# Substitutions in a minibinder against a Patulibacter SRPBCC family protein

A tryptophan on a loop, followed by glycine and proline, marked one edge of the binding site on the target, an SRPBCC family protein from Patulibacter. The rest of the site was largely helical and hydrophobic, bordered by arginines. All structures and binding outcomes described here were computed, not measured.

Target sequence: MPVTVRRPAAATPEATFDAIVPIDLTTMMTGWGPFPAVVGTRDQQGPWDRAGSRRVVLLSDRSGTPEEIVAVERPGSFSYVVGPLSGPFGLIVARIEGRFAFDHAPGGGTDVTWTYTFVARRGRGLLMRAVAPLWRRYAQASLDRAVAVADAS

Starting binder: QPFSDEELQLIIRLIIPMYTVLKNNNGGGDDDDDDDDDDDDDDDDDLARLLRAFLEFIRRLIEGFRNQ

Predicted complex (target, then binder):
């Protein structure tokens, strides 16, 4: 179940990519309603610029969830997986597959596309479809914050 | 304060899918927690746990709309 949000950035794809990939997730994922904030990371294995790098994302519900970079094609895209999740949202979603894409915008700058693909738990696909618009609102706000950070750098 | 039409539609869209998951909970196979207690309370506990989690999801959703 993909959810896609978009936001233009002022900088080139290279600069935007280099700002977003290592972004402090606590500035980006600040939480909303049933969606917990990121409050930190720990146990990073590998540099956060290549496939196979892993870390644990710490959430405001006191849980941690593994994250792994799956693919990196600088400056055009990177992909990652997150999960399993805890809390009420974790009862709906088993795993999240995320992707950022950075394309040249026609008037200059970068068109940033952020896609979340949710792998719903067994029998919960319809529930995930009902939750997806809520997540889209949160993801759009989070992407707006990420681009603001990138543009300020 | 009343919900906006959009907020109300988002909440309403959860009702039937949540009910469907709750209704079908008794038809599913066992979880992989074979080290559970020996009582049948686990089926009732699983349903009660799921209901509490859905109610908590809705509670947090309402707070999210009110605290925008």
């Amino acid at each position: 179940m993909p959810v896609t949000v978009r936001r233009p950035a002022a900088a080139t794809p290279e600069a935007t990519f280099d700002a977003i990939v290592p972004i402090d997730l606590t500035t980006m994922m600040t939480g909303w309603g049933p969606f917990p904030a990121v409050v930190g990371t720990r146990d990073q294995q590998g540099p956060w610029d290549r496939a196979g790098s892993r870390r644990v994302v710490l959430l405001s519900d006191r849980s941690g969830t593994p994250e792994e970079i799956v693919a990196v094609e600088r400056p055009g895209s990177f992909s990652y997986v997150v999960g399993p999740l805890s809390g009420p949202f974790g009862l709906i979603v088993a795993r999240i597959e995320g992707r950022f894409a950075f394309d040249h915008a026609p008037g200059g700058g970068t068109d940033v596309t952020w896609t979340y693909t949710f792998v719903a738990r067994r029998g919960r696909g319809l529930l995930m479809r009902a939750v997806a618009p809520l997540w889209r609102r949160y993801a759009q706000a989070s992407l707006d914050r990420a681009v603001a950070v990138a543009d300020a750098s | 304060q009343p919900f906006s039409d959009e907020e109300l539609q988002l909440i309403i869209r959860l009702i039937i899918p949540m009910y469907t998951v709750l209704k079908n909970n008794n038809g599913g196979g066992d979880d992989d927690d074979d080290d559970d207690d020996d009582d049948d309370d686990d089926d009732d506990d699983d349903l009660a746990r799921l209901l509490r989690a859905f109610l908590e999801f809705i509670r947090r959703l309402i707070e999210g709309f009110r605290n925008q």

The 68-residue binder presented two helices to the target, joined by an aspartate-rich linker. In each round, a script made substitutions in the current lead, initially the starting binder, and the variant was compared with that lead.

## Helix 1 and the neighbouring face of helix 2

In round 1, the verdict on p.Leu10Arg was greatly reduced predicted binding. Leu10, in helix 1, had rested against target Pro133 and Leu134, and the variant could not be placed reliably. Arginine probably suited this spot poorly, bringing a positive charge to a nonpolar patch near target Arg137.

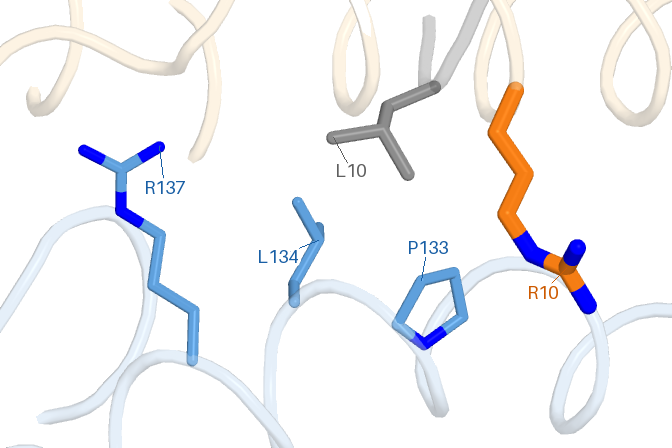
The p.Leu10Arg substitution near target Pro133, Leu134 and Arg137, with the old side chain in gray, the new one in orange and target residues in blue. Dashes in these pictures mark polar contacts in a single prediction; a bond that most other predictions lack is treated as absent in the text.

In round 2, p.Val21Met/p.Phe54Asn was predicted to be far worse than the current lead. Val21 in helix 1 had met target Arg124, and Phe54 in helix 2 had covered target Leu127. No dependable pose emerged. Exchanging an aromatic ring for a small amide may have uncovered Leu127, although the longer methionine could also have contributed.

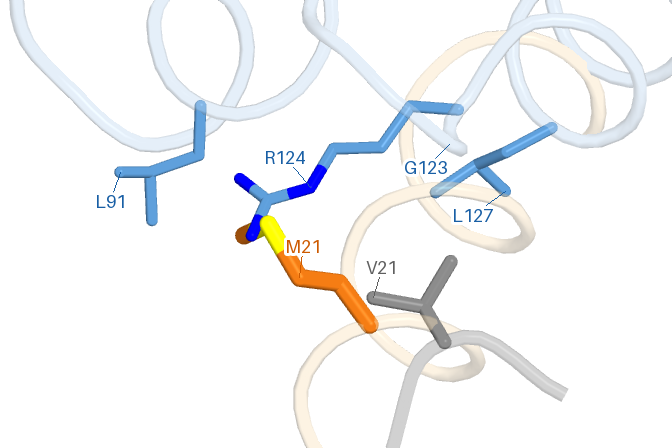
The p.Val21Met substitution, overlaid on the earlier pose, with target Leu91, Arg124 and Leu127.

## Around the tryptophan loop

Bearing p.Leu61Met, the round 3 binder was predicted to bind much less strongly. Leu61, in helix 2, had sat among target Trp32, Pro34 and Leu134, whereas the methionine variant had no well-defined placement. Both side chains are hydrophobic, so the longer, more flexible shape of methionine was the likelier problem.

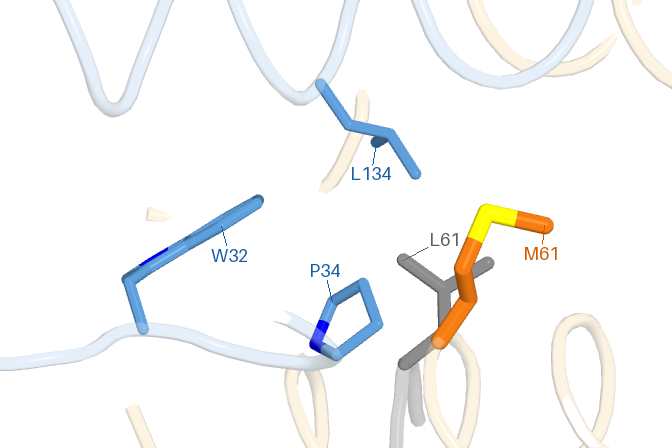
The p.Leu61Met substitution among target Trp32, Pro34 and Leu134.

The round 4 variant, p.Leu50Trp/p.Gly64Phe, was expected to bind far less tightly than the current lead. In helix 2, Leu50 had only grazed target Leu91 and Arg124, while the Gly64 backbone had hydrogen-bonded to target Trp32. The modelled complex became uncertain, and either bulky ring might have crowded the interface.

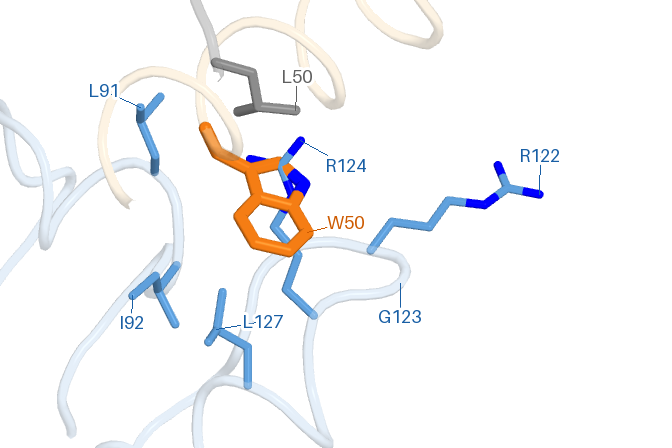
The p.Leu50Trp substitution, overlaid on the earlier pose, near target Leu91, Ile92, Arg124 and Leu127.

In round 5, the computed verdict on p.Leu61Asn/p.Phe65Leu was sharply reduced binding. Binder Leu61 and Phe65 had both contacted target Trp32 and Leu134, and no credible pose remained without them. A polar amide and a smaller nonaromatic side chain plausibly covered this hydrophobic surface less well, but their effects were not separated.

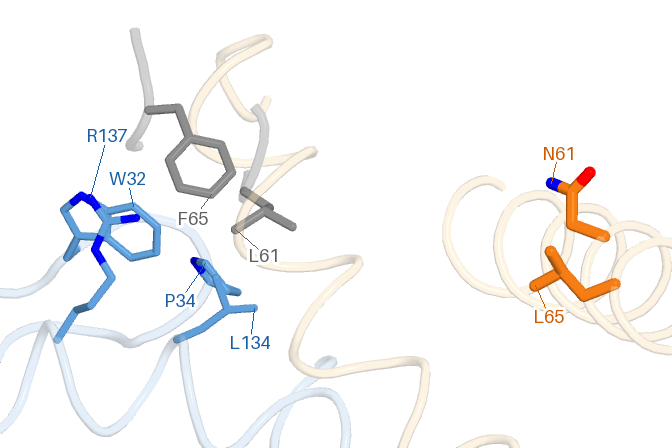
The p.Leu61Asn/p.Phe65Leu substitutions, overlaid on the earlier pose, with target Trp32, Pro34 and Leu134.

In round 6, p.Arg13His/p.Gln68Ile was predicted to be worse than the current lead. Arg13 in helix 1 had brushed target Ala130 and Pro133, and histidine kept only the faint Ala130 contact. At the binder's C terminus, Gln68 had lightly touched target Arg137, whereas isoleucine lay against Trp32. Despite this added hydrophobic contact the pair was unfavourable, and the contacts did not clearly show why.

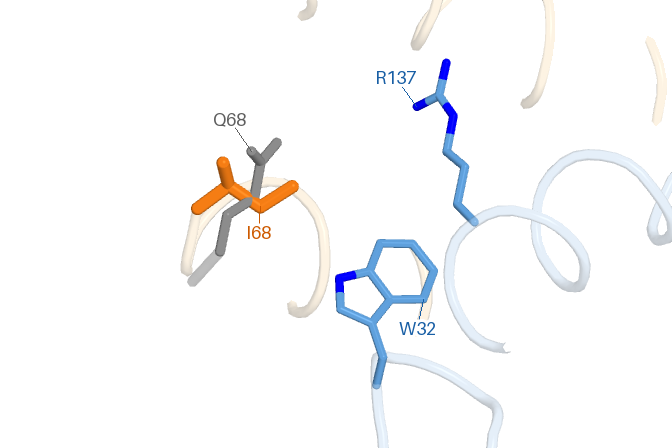
The p.Gln68Ile substitution near target Trp32 and Arg137.

## The hydrophobic surface and the linker

With p.Ala53Trp/p.Phe57Leu, the round 7 binder was modelled as binding much less strongly. In helix 2, Ala53 had faced target Leu91, and Phe57 had nestled among target Pro34, Pro88, Phe89, Ile92 and Val131. The variant lacked a trustworthy pose. Leucine may have underfilled that pocket, and tryptophan may have been too large for the alanine's place.

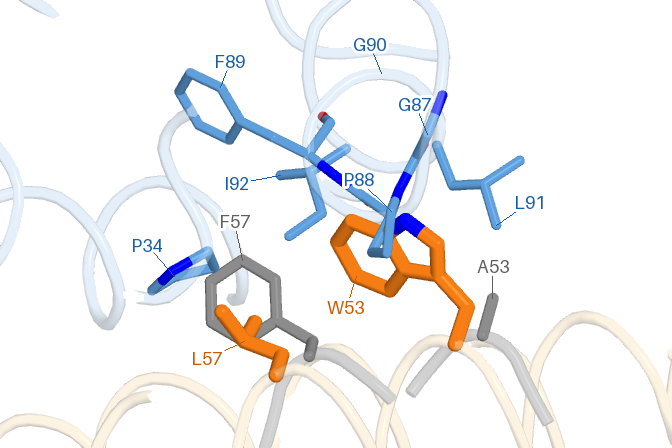
The p.Ala53Trp/p.Phe57Leu substitutions, overlaid on the earlier pose, with target Pro34, Pro88, Phe89, Leu91 and Ile92.

In round 8, p.Leu10Thr/p.Ala53Asp was expected to bind far less tightly than the current lead, and its position on the target was unresolved. Both substitutions put polar groups where nonpolar ones had met the target, at Pro133 and Leu134 for binder position 10 and at Leu91 for position 53. The cost of burying a hydroxyl or a carboxylate could account for the result.

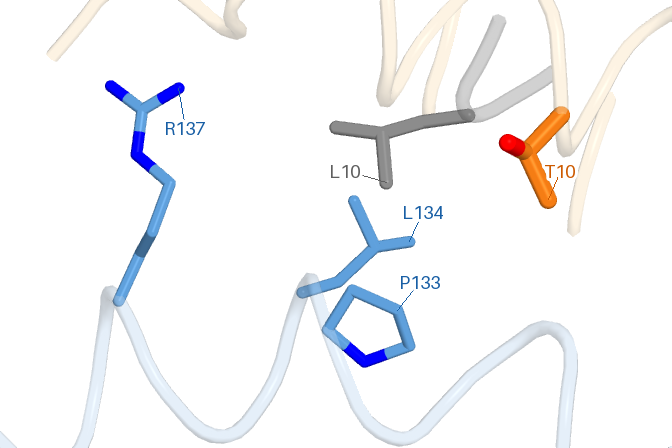
The p.Leu10Thr substitution near target Pro133, Leu134 and Arg137.

The verdict on p.Asp37Thr in round 9 was improved predicted binding, and this variant became the current lead. Position 37 lay in the acidic linker, where neither aspartate nor threonine made a persistent contact with the target. The substitution removed a negative charge, but the contacts did not explain the gain.

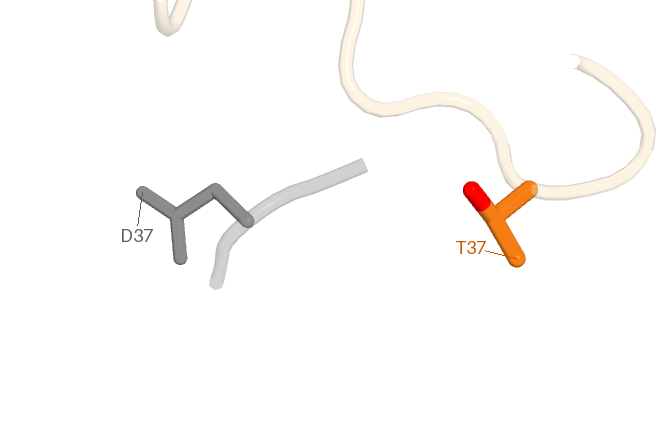
The p.Asp37Thr substitution, with the old binder overlaid on the new pose and no target residue close enough to draw.

In round 10, p.Leu50Val was computed to be worse than the current lead. In that lead, Leu50 rested on target Leu91. Valine kept the contact, and binder Gln68 gained a hydrogen bond to target Arg137. The shorter side chain may have covered Leu91 less fully, or its β-branching may have suited the helix less well.

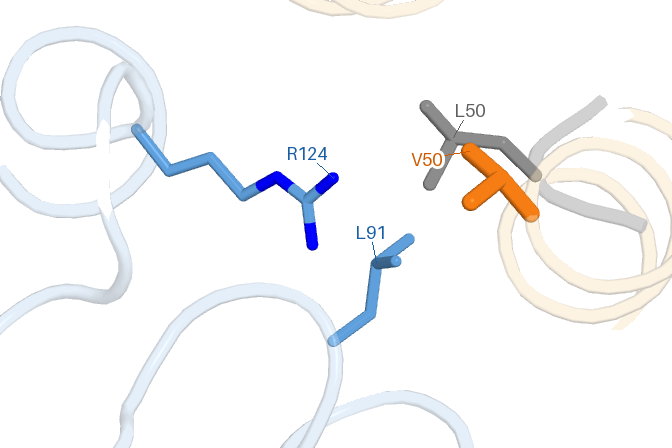
The p.Leu50Val substitution near target Leu91 and Arg124.

## Along helix 2 and its flanks

Carrying p.Leu61Thr/p.Gly64Phe, the round 11 binder was predicted to bind much more weakly, with no reliable pose. Threonine brought a hydroxyl to where Leu61 had met target Trp32, Pro34 and Leu134, and phenylalanine added bulk beside the backbone hydrogen bond to Trp32. Either could have been responsible.

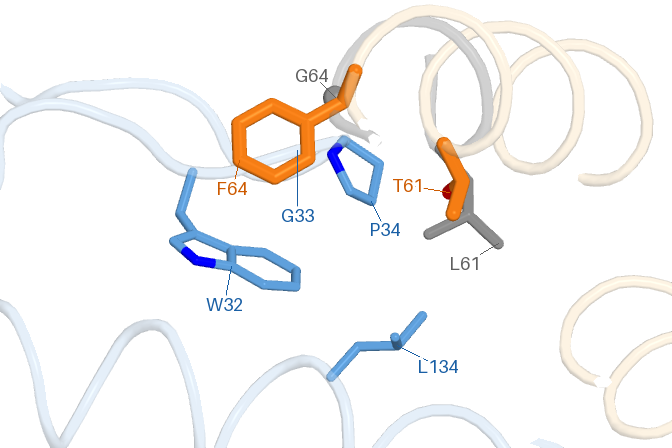
The p.Leu61Thr/p.Gly64Phe substitutions with target Trp32, Gly33, Pro34 and Leu134.

The round 12 variant, p.Arg13Asn/p.Glu56Arg, was expected to bind far less tightly than the current lead. Binder Arg13 had skimmed target Ala130 and Pro133, and Glu56 in helix 2 had leaned on target Pro88. These modest contacts did not readily explain why the pose became uncertain, although the charge reversal at position 56 may have disturbed helix 2 itself.

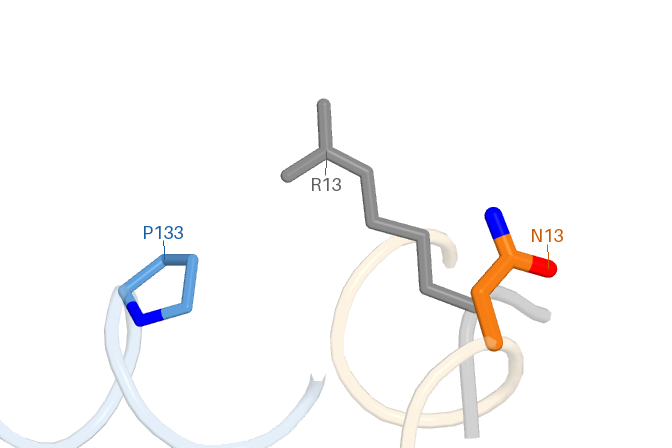
The p.Arg13Asn substitution, overlaid on the earlier pose, near target Pro133.

In round 13, the verdict on p.Phe54Glu/p.Arg60Pro was a large predicted loss of binding. Binder Phe54 had covered target Leu127, and Arg60 had lain along target Gly33 and Pro34. No convincing complex was obtained. Glutamate put a charge against a leucine, and proline, which lacks a backbone NH, could have broken helix 2.

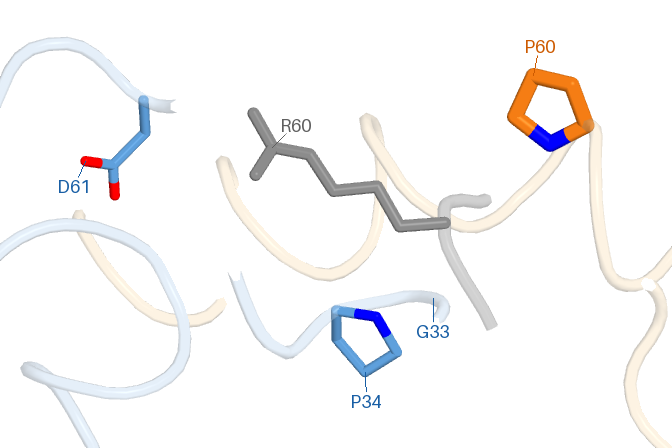
The p.Arg60Pro substitution, overlaid on the earlier pose, near target Gly33, Pro34 and Asp61.

In round 14, p.Phe54Tyr was predicted to be worse than the current lead. Tyrosine retained the phenylalanine's contact with target Leu127 and also reached target Leu91. Its hydroxyl was perhaps poorly accommodated among these nonpolar side chains.

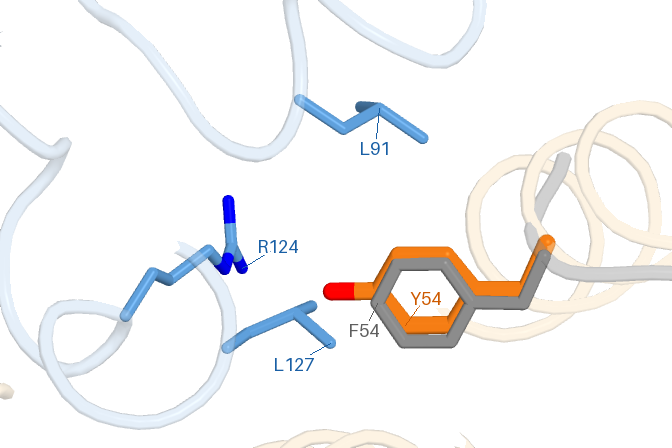
The p.Phe54Tyr substitution with target Leu91, Arg124 and Leu127.

Bearing only p.Phe57Leu, the round 15 binder was computed to bind much less strongly and could not be positioned with confidence. This isolated a substitution from round 7 and showed that it sufficed for a large predicted loss. The broad phenyl ring probably spanned the pocket between target Pro34, Pro88, Phe89, Ile92 and Val131 in a way that leucine could not.

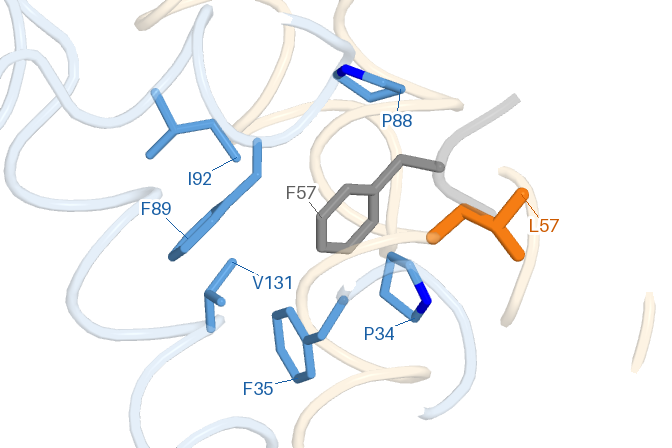
The p.Phe57Leu substitution, overlaid on the earlier pose, among target Pro34, Pro88, Phe89, Ile92 and Val131.

## The C-terminal region and the Leu127 patch

In round 16, p.Leu61Val/p.Gln68Leu was expected to bind far more tightly than the current lead, and replaced it. Binder Val61 kept the leucine's contacts with target Pro34 and Leu134 but no longer met Trp32. Leu68 made no lasting contact, whereas glutamine had grazed target Arg137, and that arginine now formed a salt bridge with binder Glu6. A compact nonpolar residue at position 61 may have fitted better, or removing the glutamine may have freed Arg137. Neither substitution was tested alone.

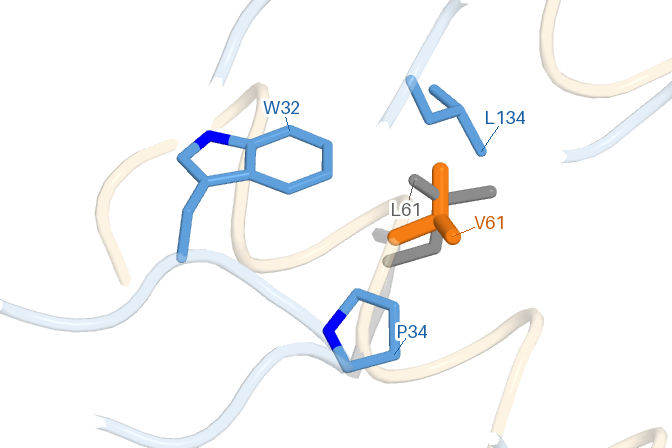
The p.Leu61Val substitution with target Trp32, Pro34 and Leu134.

The computed verdict on p.Asp35Glu/p.Phe54Tyr in round 17 was reduced binding. Neither acidic residue at linker position 35 engaged the target steadily. Tyr54 kept the contact with target Leu127 and added Ile92, which binder Phe57 no longer reached. Helix 1 contacts also changed: Val21 moved from target Arg124 to Leu127, Met18 lost Leu127, and Leu14 and Thr20 gained target Leu134 and Leu126, respectively. Together with round 14, this suggested that tyrosine fitted less well than phenylalanine.

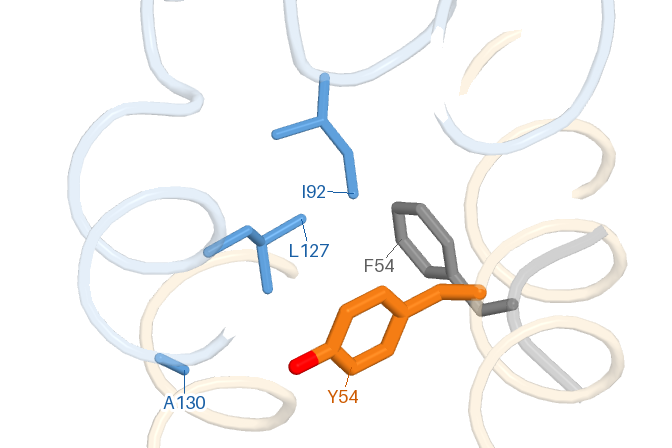
The p.Phe54Tyr substitution with target Ile92, Leu127 and Ala130.

In round 18, p.Leu50Val/p.Gly64Phe was predicted to be far worse than the current lead. Binder Leu50 had made glancing contact with target Leu91 and Arg124, and Gly64 had hydrogen-bonded to Trp32. No secure pose was found. Because p.Leu50Val alone had preserved a pose in an earlier lead, the phenylalanine was the likelier cause.

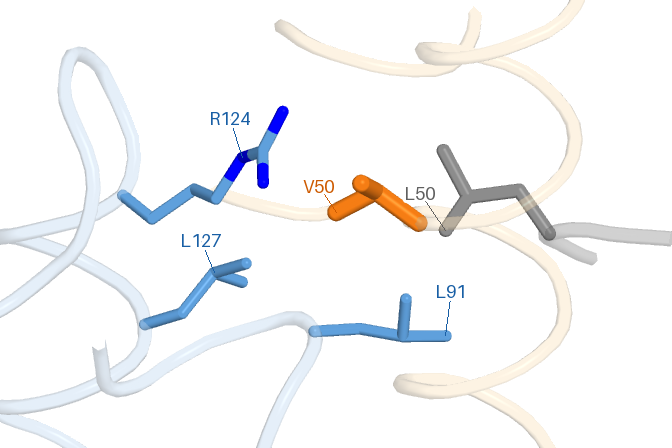
The p.Leu50Val substitution near target Leu91, Arg124 and Leu127.

Taken alone in round 19, p.Gly64Phe was modelled as binding far less tightly than the current lead, and its placement was unreliable, as in every variant containing it. Glycine's lack of a side chain probably let the binder backbone approach target Trp32 closely enough to hydrogen-bond, an approach that a phenyl ring would obstruct.

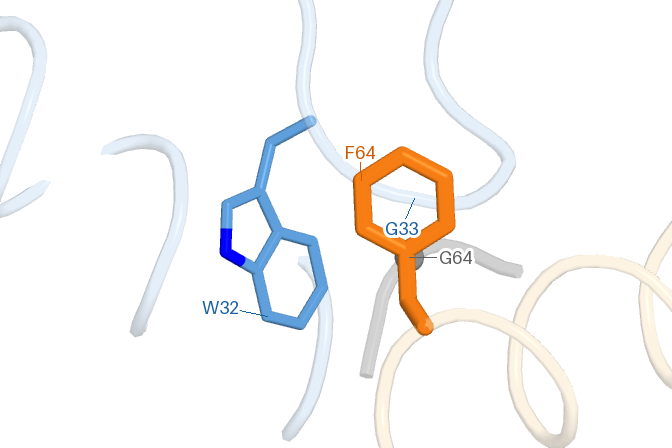
The p.Gly64Phe substitution beside target Trp32 and Gly33.

## Requirements of the site

The best design overall carried p.Asp37Thr/p.Leu61Val/p.Gln68Leu. It was predicted to bind far better than the starting binder, with a confidently modelled interface.

Final sequence: QPFSDEELQLIIRLIIPMYTVLKNNNGGGDDDDDDDTDDDDDDDDDLARLLRAFLEFIRRVIEGFRNL

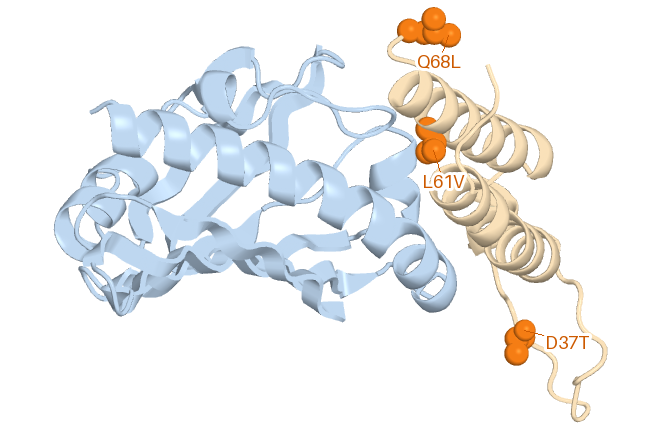
The whole final complex, with the target in pale blue, the binder in pale orange and side chains differing from the start as orange spheres.

The predictions favoured a closely fitted hydrophobic face. On binder helix 2, this meant phenylalanine at position 57 in the pocket lined by target Pro34, Pro88 and Phe89, phenylalanine at 54 over Leu127, and glycine at 64 beside Trp32. Position 61 appeared to need a compact nonpolar side chain, although valine was assessed only together with Leu68. Leucine was preferred to valine at 50, and Glu56, Arg60 and Phe65 completed this face without being tested individually.

On binder helix 1, the predictions favoured keeping Leu10 against target Pro133 and Leu134. Leu14, Pro17, Met18 and Val21 continued the nonpolar strip towards target Arg124, and Glu6 paired with target Arg137 at the edge. Threonine was preferred at linker position 37, for reasons the contacts left open.

The predictions disfavoured polar or charged groups on the hydrophobic face, even the hydroxyl of Tyr54, as well as leucine at 57, methionine at 61 and a bulky ring at 64. Additional contacts did not in themselves mean stronger predicted binding.